# Reshaping a minibinder against PLEKHF1

A phenylalanine on one of the target's strands marks this site, offering an aromatic ring between a long loop and a helix rich in polar side chains. The target is pleckstrin homology domain-containing family F member 1 (PLEKHF1). All structures and binding effects here are inferred by computation, not observed in experiments.

Target sequence: MVDHLANTEINSQRIAAVESCFGASGQPLALPGRVLLGEGVLTKECRKKAKPRIFFLFNDILVYGSIVLNKRKYRSQHIIPLEEVTLDLLPETLQAKNRWMIKTAKKSFVVSAASATERQEWISHIEECVRRQLRATGRPPSTEHAAPWIPDKATDICMRCTQTRFSALTRRHHCRKCGFVVCAECSRQRFLLPRLSPKPVRVCSLCYRELAAQQRQEEAEEQGAGSPGQPAHLTGPICGASSGDDDDSDEDKEGSRDGDWPSRVEFYGSGVAWSAFHS

Starting binder: GRELERQLRYFRRQLRRLSRQFWREERELRKRKGFSRPGREEYKRLRERYREEIRRIIEFIIEIIRLLQ

Predicted starting complex, target first:
């Protein structure tokens, strides 16, 4: 039944409705063969606090965004190819129930569902879509994922030097490679990480040295293995010390209202269709 | 309250202790292998162990902060 939803009018209407909610700020989502399989609100852990986000599961991508007015207006659209997704199951605590980690090359983050049933449905549906997408594209499972950011409040000192104490005058930063909370002195350099951003991003002093060494070795291997005339990549580790302008823009966005806020998740074609899909 | 603030200081001290131990191990690794490919691969495993070691401590810290409002 899931495969039968492709190119149906109801599927096209569902995808068009999602596109309309994101408006001109979102990218088109409709694509031949693409099926919207589920949607719902999850609580996403962000830099400062957990916030609600709307999620849409397709057969080939996972989309999420911030909620301005539920079912009417969303912003800050994020599109994640499912072949880049790995799920990491997290233990339950008294304060953090029904959660798991979504690991991707660009960003890795923790989400939680409203119930254990919803958590299991999200996980099983996402894992099945990932498995099927990897099979369809012939790609191996991704093994390189963005490090999740350590929350600001986890530490009052720089994790790199273990000396600088944070205060109103000494601000926290994050290394985009390892996710650690670091001071400005331990993160003076930026490095281009194309999977994360088209612009160089803030990294700690150690990750800078690691990335620079890796880049030099890769350039040497390309020239040594191939033609001597191959130019080195222009993307270098050399950046001036400047503040990051990374676009983790969903950190400070507020949900709009609770008026039309459903707590339910919905998976289309559930029941028999999913059983046939799995067997 | 005051007990929660004491616990917060305790767990942050433990995080700092583990961070310093991790960086000592990283320095020893660099003495042996520098930033070579084997050194970078060994460092990835060291960092993964460190992240797992601190994960529970960070969860406690965040929970305590939520309780303190």

The binder has two helices joined by a loop, and they cross that phenylalanine, the target's F180. Every replacement is in the binder, and each mutant is built on the running best and compared with it.

## R37Y, R51V, I61T and L67K

What these replacements do, basically, is cut predicted binding sharply. The mutant has no reliable pose. Valine cannot reproduce R51's hydrogen bonds to the target's P148 and C178 backbone, nor tyrosine R37's salt bridge to target E221, but the blame cannot be divided.

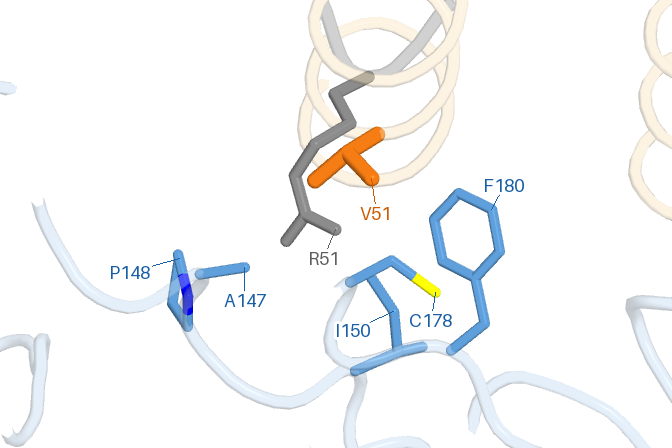
R51V overlaid on the earlier pose near target P148, C178 and F180, with the old side chain gray, the new one orange and target residues blue. Each close-up shows one of several predicted models, with close polar atoms joined by dashes; some don't hold up in repeat predictions, and the text doesn't count them.

## E59F

Introducing E59F is predicted to lower binding greatly. On the second helix, a salt bridge to target R99 becomes mere packing against it, while binder W23 loses its hold on target F180 and the M159 backbone. New packing elsewhere apparently fails to compensate.

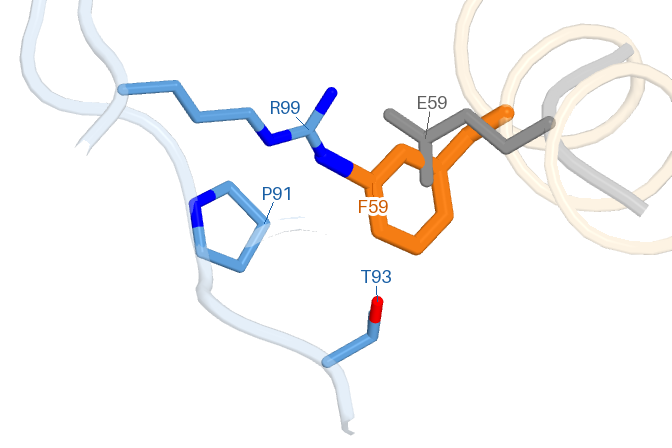
E59F beside target P91, T93 and R99.

## R40L and L67D

For this mutant, computed affinity is about level, and the running best stays. Leucine gives up R40's hydrogen bond to target Q217 but still lies against E210 and Q214, adding A213, so packing may suffice here. Binder position 67 has no lasting contact either way.

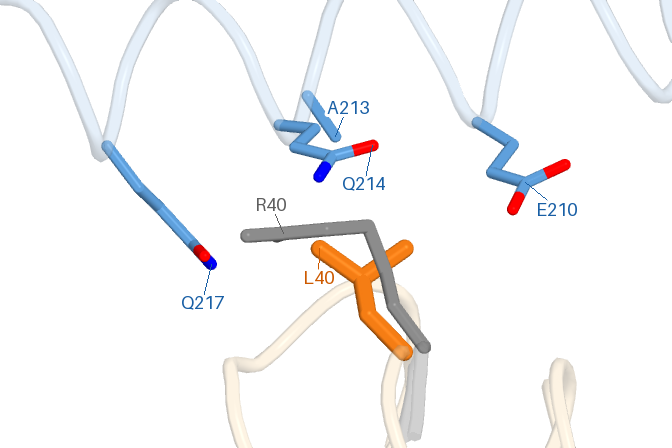
R40L with target E210, A213, Q214 and Q217.

## R16Q

The effect of R16Q is a large drop in predicted binding, with no dependable pose. On the first helix, R16 rests on target I157 near the like-charged R165. Removing that repulsion might seem helpful, but the arginine's reach or charge seems to matter more.

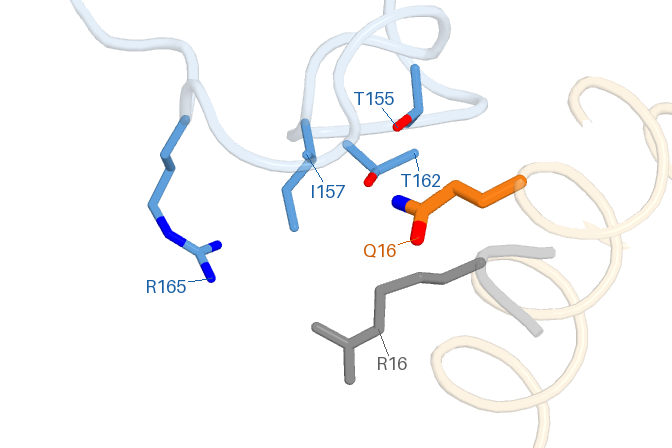
R16Q near target I157, T162 and R165.

## F35G

Introducing F35G is expected to weaken binding severely, and the pose becomes uncertain. From the binder's loop, F35 covers target L206, R209, E210 and A213. Glycine removes that cover and probably loosens the loop too.

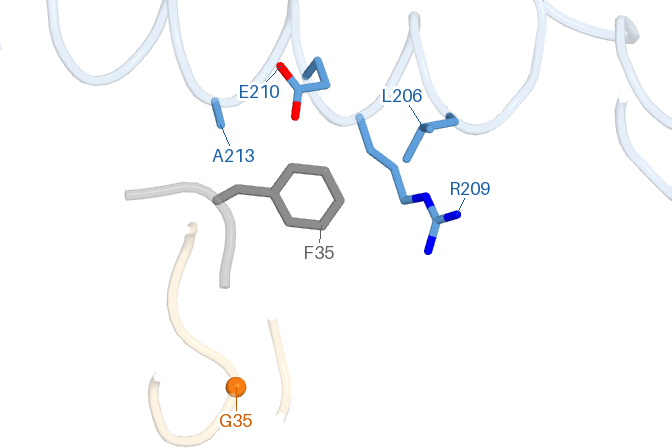
F35G overlaid on the earlier pose, against target L206, R209, E210 and A213.

## E59Q and I61A

Computed affinity falls steeply for this pair, again without a settled pose. Glutamine lacks the charge that pairs E59 with target R99, and alanine offers target A154 less surface than I61. Either could be responsible.

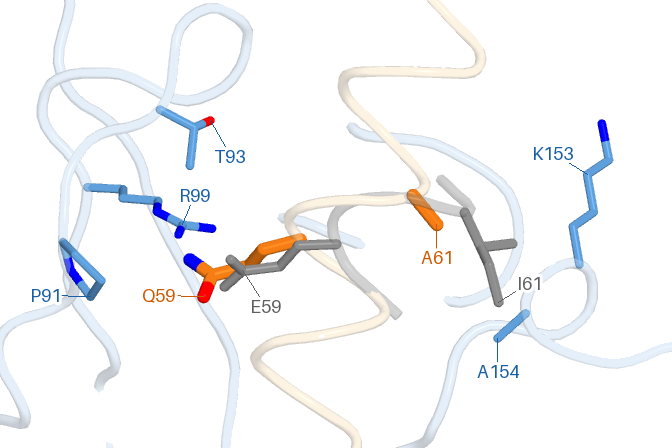
E59Q and I61A overlaid on the earlier pose, near target R99, K153 and A154.

## S19D, R37H, R56F and I61R

Together these greatly reduce predicted binding, and no placement is convincing. S19 only grazes target M159 and T162, and R56 has no regular partner. Shortening R37 probably breaks its bridge to target E221, while I61R brings a charge to the target's nonpolar A154.

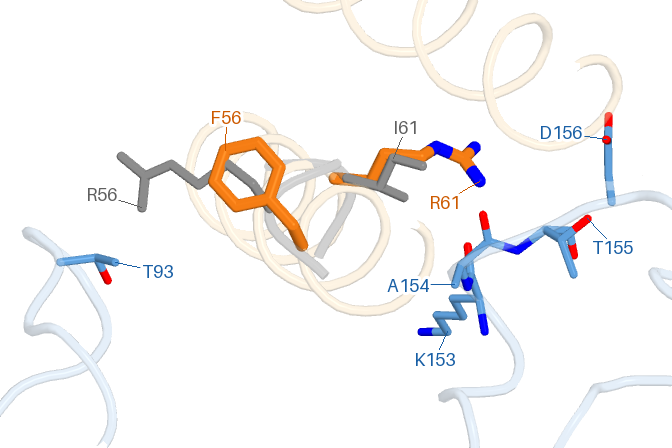
I61R and R56F overlaid on the earlier pose, near target T93, K153 and A154.

## E26M, R37N, R40Q and I61F

Introducing these four lowers modelled binding steeply and leaves the pose unresolved. Three alter residues facing the target helix from L206 to E221; the fourth puts a bulky ring where I61 meets target A154. No single cause can be picked out.

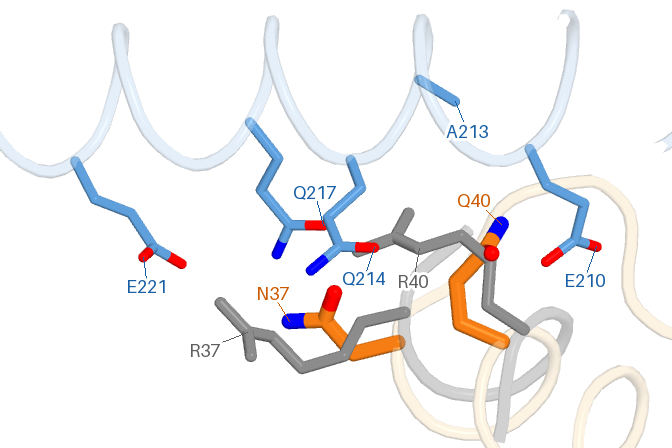
R40Q and R37N overlaid on the earlier pose, along target E210, Q214, Q217 and E221.

## S19T, F22L, F35Y and I65L

Predicted affinity is far down here. T19, L22 and L65 pack on target M159, F180 and K153, respectively. However, Y35 loses target L206, and binder W23 loses its backbone hydrogen bonds to M159 and R160. Conservative replacements can apparently add up to a poor fit, and the starting design remains the running best.

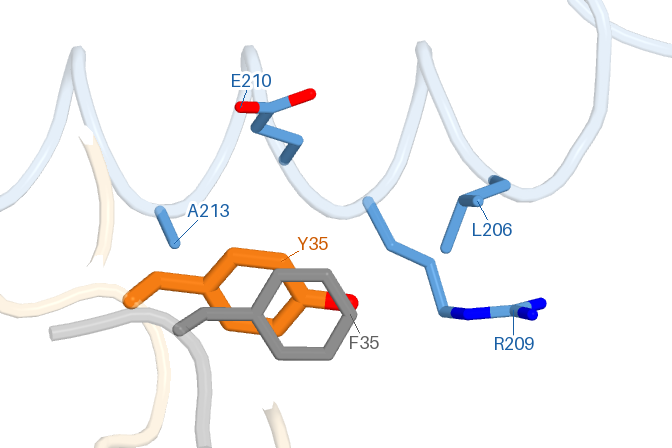
F35Y against target L206, R209, E210 and A213.

## S19L, W23R, R51M and E63D

What this set does is boost predicted binding, and it becomes the running best. Leucine packs on target I157 and M159, a hydrophobic patch that serine hardly reaches. R23 trades tryptophan's contacts around target R160 and F180 for packing on C161 and T162 and a hydrogen bond to the C161 backbone.

M51 drops the arginine's hydrogen bonds but keeps target F180, a natural partner for methionine. D63 hydrogen-bonds to target T93 and the L94 backbone, and binder R16 gains a salt bridge to target D156. The credit belongs to the group.

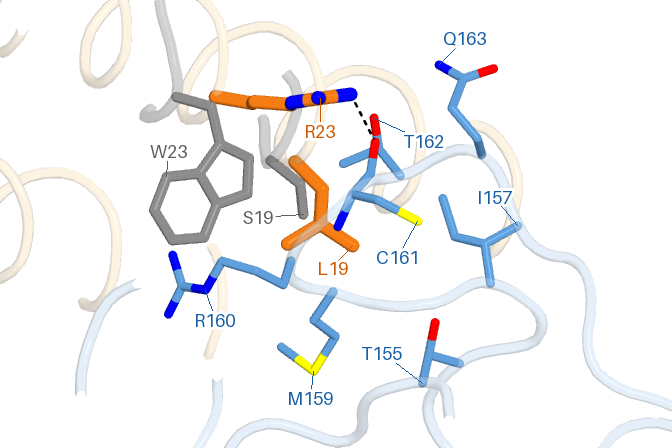
W23R and S19L along target I157, M159, C161 and T162.

## R55W and I62L

Introducing this pair raises predicted binding, and both are carried forward. R55 only brushes target P148, whereas tryptophan lies against I150 and P151, nonpolar surfaces that suit a broad ring. L62 keeps the isoleucine's contacts with target P151 and A154. The tryptophan is the likelier contributor, though it is not tested alone.

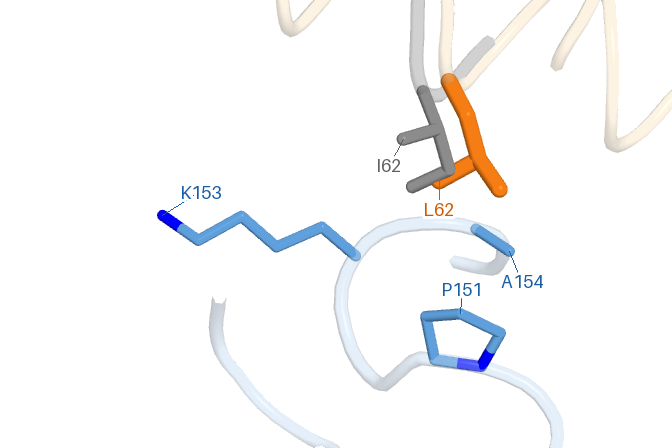
I62L beside target P151, K153 and A154.

## R12K and R30E

Computed affinity is roughly flat, so neither is kept. K12 exchanges a hydrogen bond to the target's K153 backbone for a salt bridge to D156, which binder R16 loses. Reversing the charge at binder position 30 switches its partner from target E210 to R209. These look like even trades.

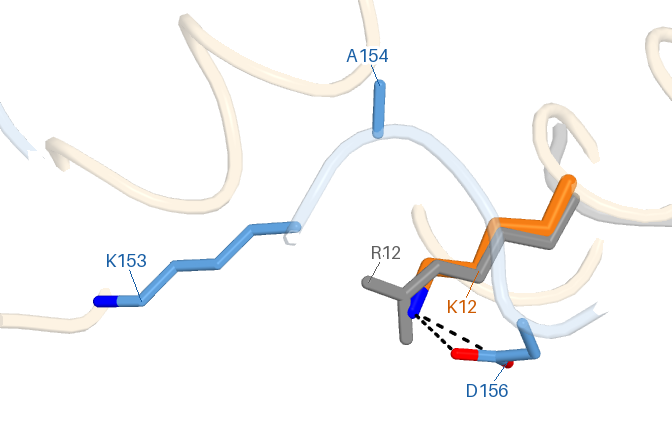
R12K with target K153, A154 and D156.

## R30Q and Y43R

These two leave predicted binding about where it is, and the running best stands. Q30 gives up the salt bridge to target E210, but R43 supplies one, sacrificing the tyrosine's packing on L206. The target's glutamate seems to accept a partner from either helix.

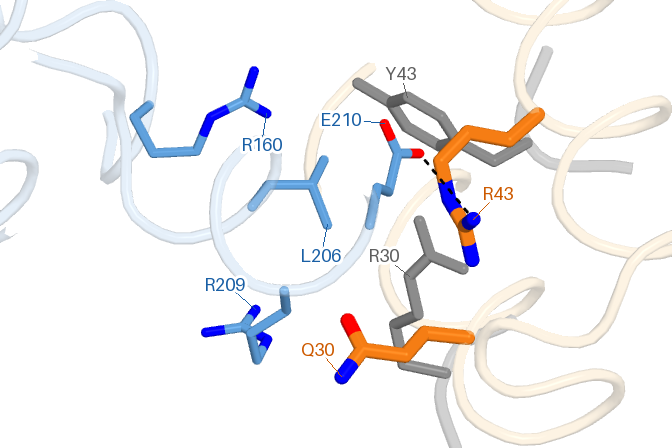
Y43R and R30Q around target L206, R209 and E210.

## D63Y

Introducing D63Y lowers predicted binding, so the aspartate stays. Tyrosine keeps contact with target Q95 but loses the hydrogen bonds to T93 and L94, and binder R66 and L67 come off Q95. A small polar side chain probably fits this edge better.

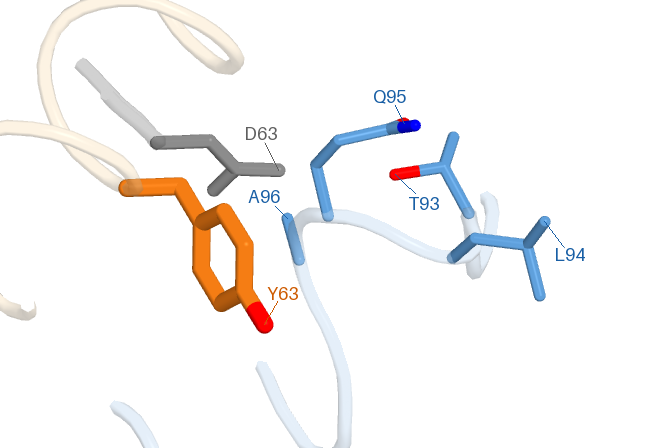
D63Y beside target T93, L94 and Q95.

## E59F on the current background

Computed affinity goes up this time, giving a new running best. The salt bridge to target R99 goes, as before, but the ring now reaches the hydrophobic L94 and V110 as well as R99. Binder E52, W55 and R56 gain packing on target P91, P148 and L94, respectively, although D63 loses its hydrogen bonds. The intervening replacements, perhaps the neighboring W55, presumably let the ring find a seat it misses in the starting design.

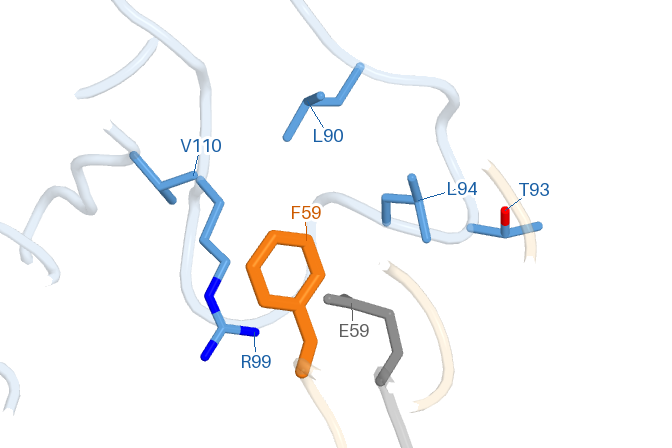
E59F among target L94, R99 and V110.

## R47F and F59Y

What this pair does is reduce predicted binding heavily, and it is dropped. F47 packs on target C178 and F180 but forfeits the arginine's hydrogen bond to the C178 backbone. Y59 shifts from target L94 to L90, and binder E52 and R56 lose their packing. The lost bond or the added hydroxyl could be at fault.

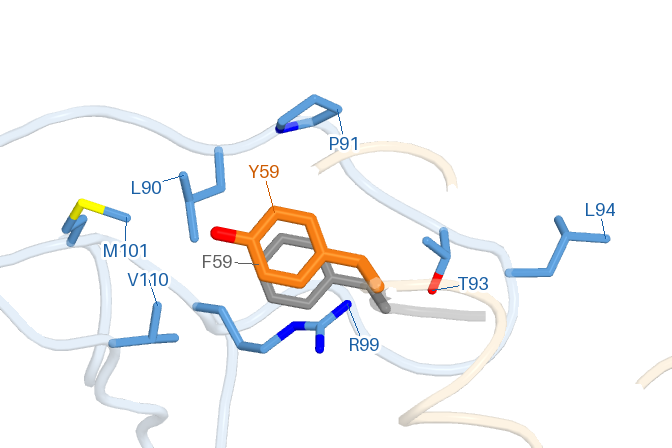
F59Y among target L90, L94, R99 and V110.

## E26K, F59H, I61V and L62D

Introducing these replacements is expected to lower binding drastically. K26 and V61 retain target L206 and A154, but H59 scarcely reaches L90 and R99. D62 abandons target P151 and A154 and sits near the target's E45, a like charge. Lost hydrophobic packing and repulsion plausibly combine.

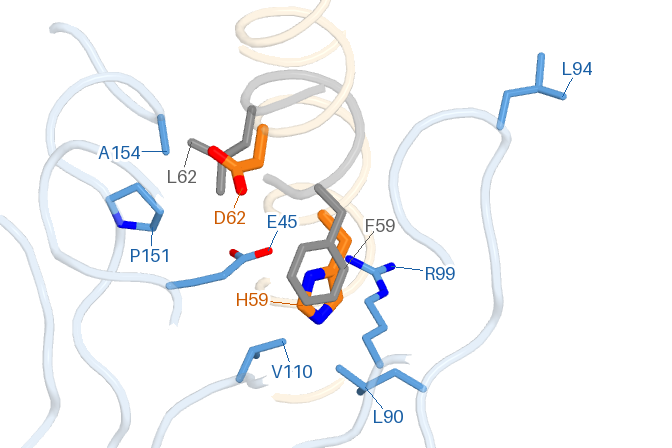
F59H and L62D near target E45, L94, R99, P151 and A154.

## What the target asks of a binder

The best design carries S19L, W23R, R51M, R55W, E59F, I62L and E63D. Its interface is modelled with confidence, and its predicted binding is far better than the start's.

Final binder: GRELERQLRYFRRQLRRLLRQFRREERELRKRKGFSRPGREEYKRLRERYMEEIWRIIFFILDIIRLLQ

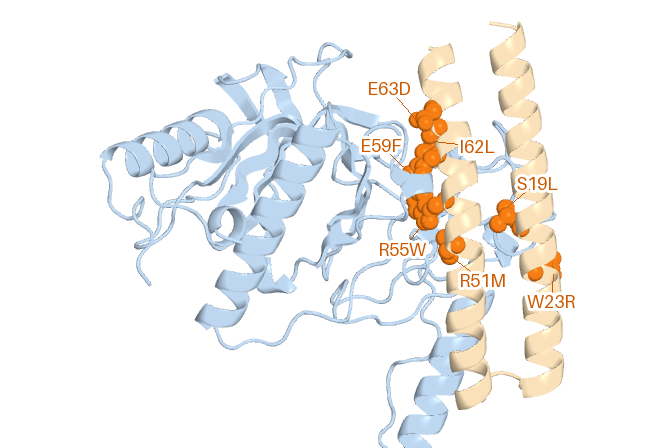
The whole final complex, with the target pale blue, the binder pale orange and side chains that differ from the start as orange spheres.

The predictions favor a nonpolar face on the binder's second helix: M51 on target F180, W55 on P148, I150 and P151, and aliphatic residues at 58, 61 and 62 around A154. Binder F59 suits target L94 and V110, but only in the later background. Elsewhere, binder L19 covers target I157 and M159, and F35 covers the helix around L206.

Around this packing they favor arginine at binder position 16, by target D156, and a small acid at 63, which ends up paired with target R99. Binder R23 and R47 bond to the target's backbone and R37 pairs with E221, though none is tested alone. Binder positions 12, 30, 40 and 43 look more forgiving.

The clearest things to avoid are glutamine at binder position 16, glycine at 35 and tyrosine at 63. With less certainty, the predictions also discourage replacing R37 or I61, using a more polar ring at 59, and placing an acid at 62 beside the target's E45.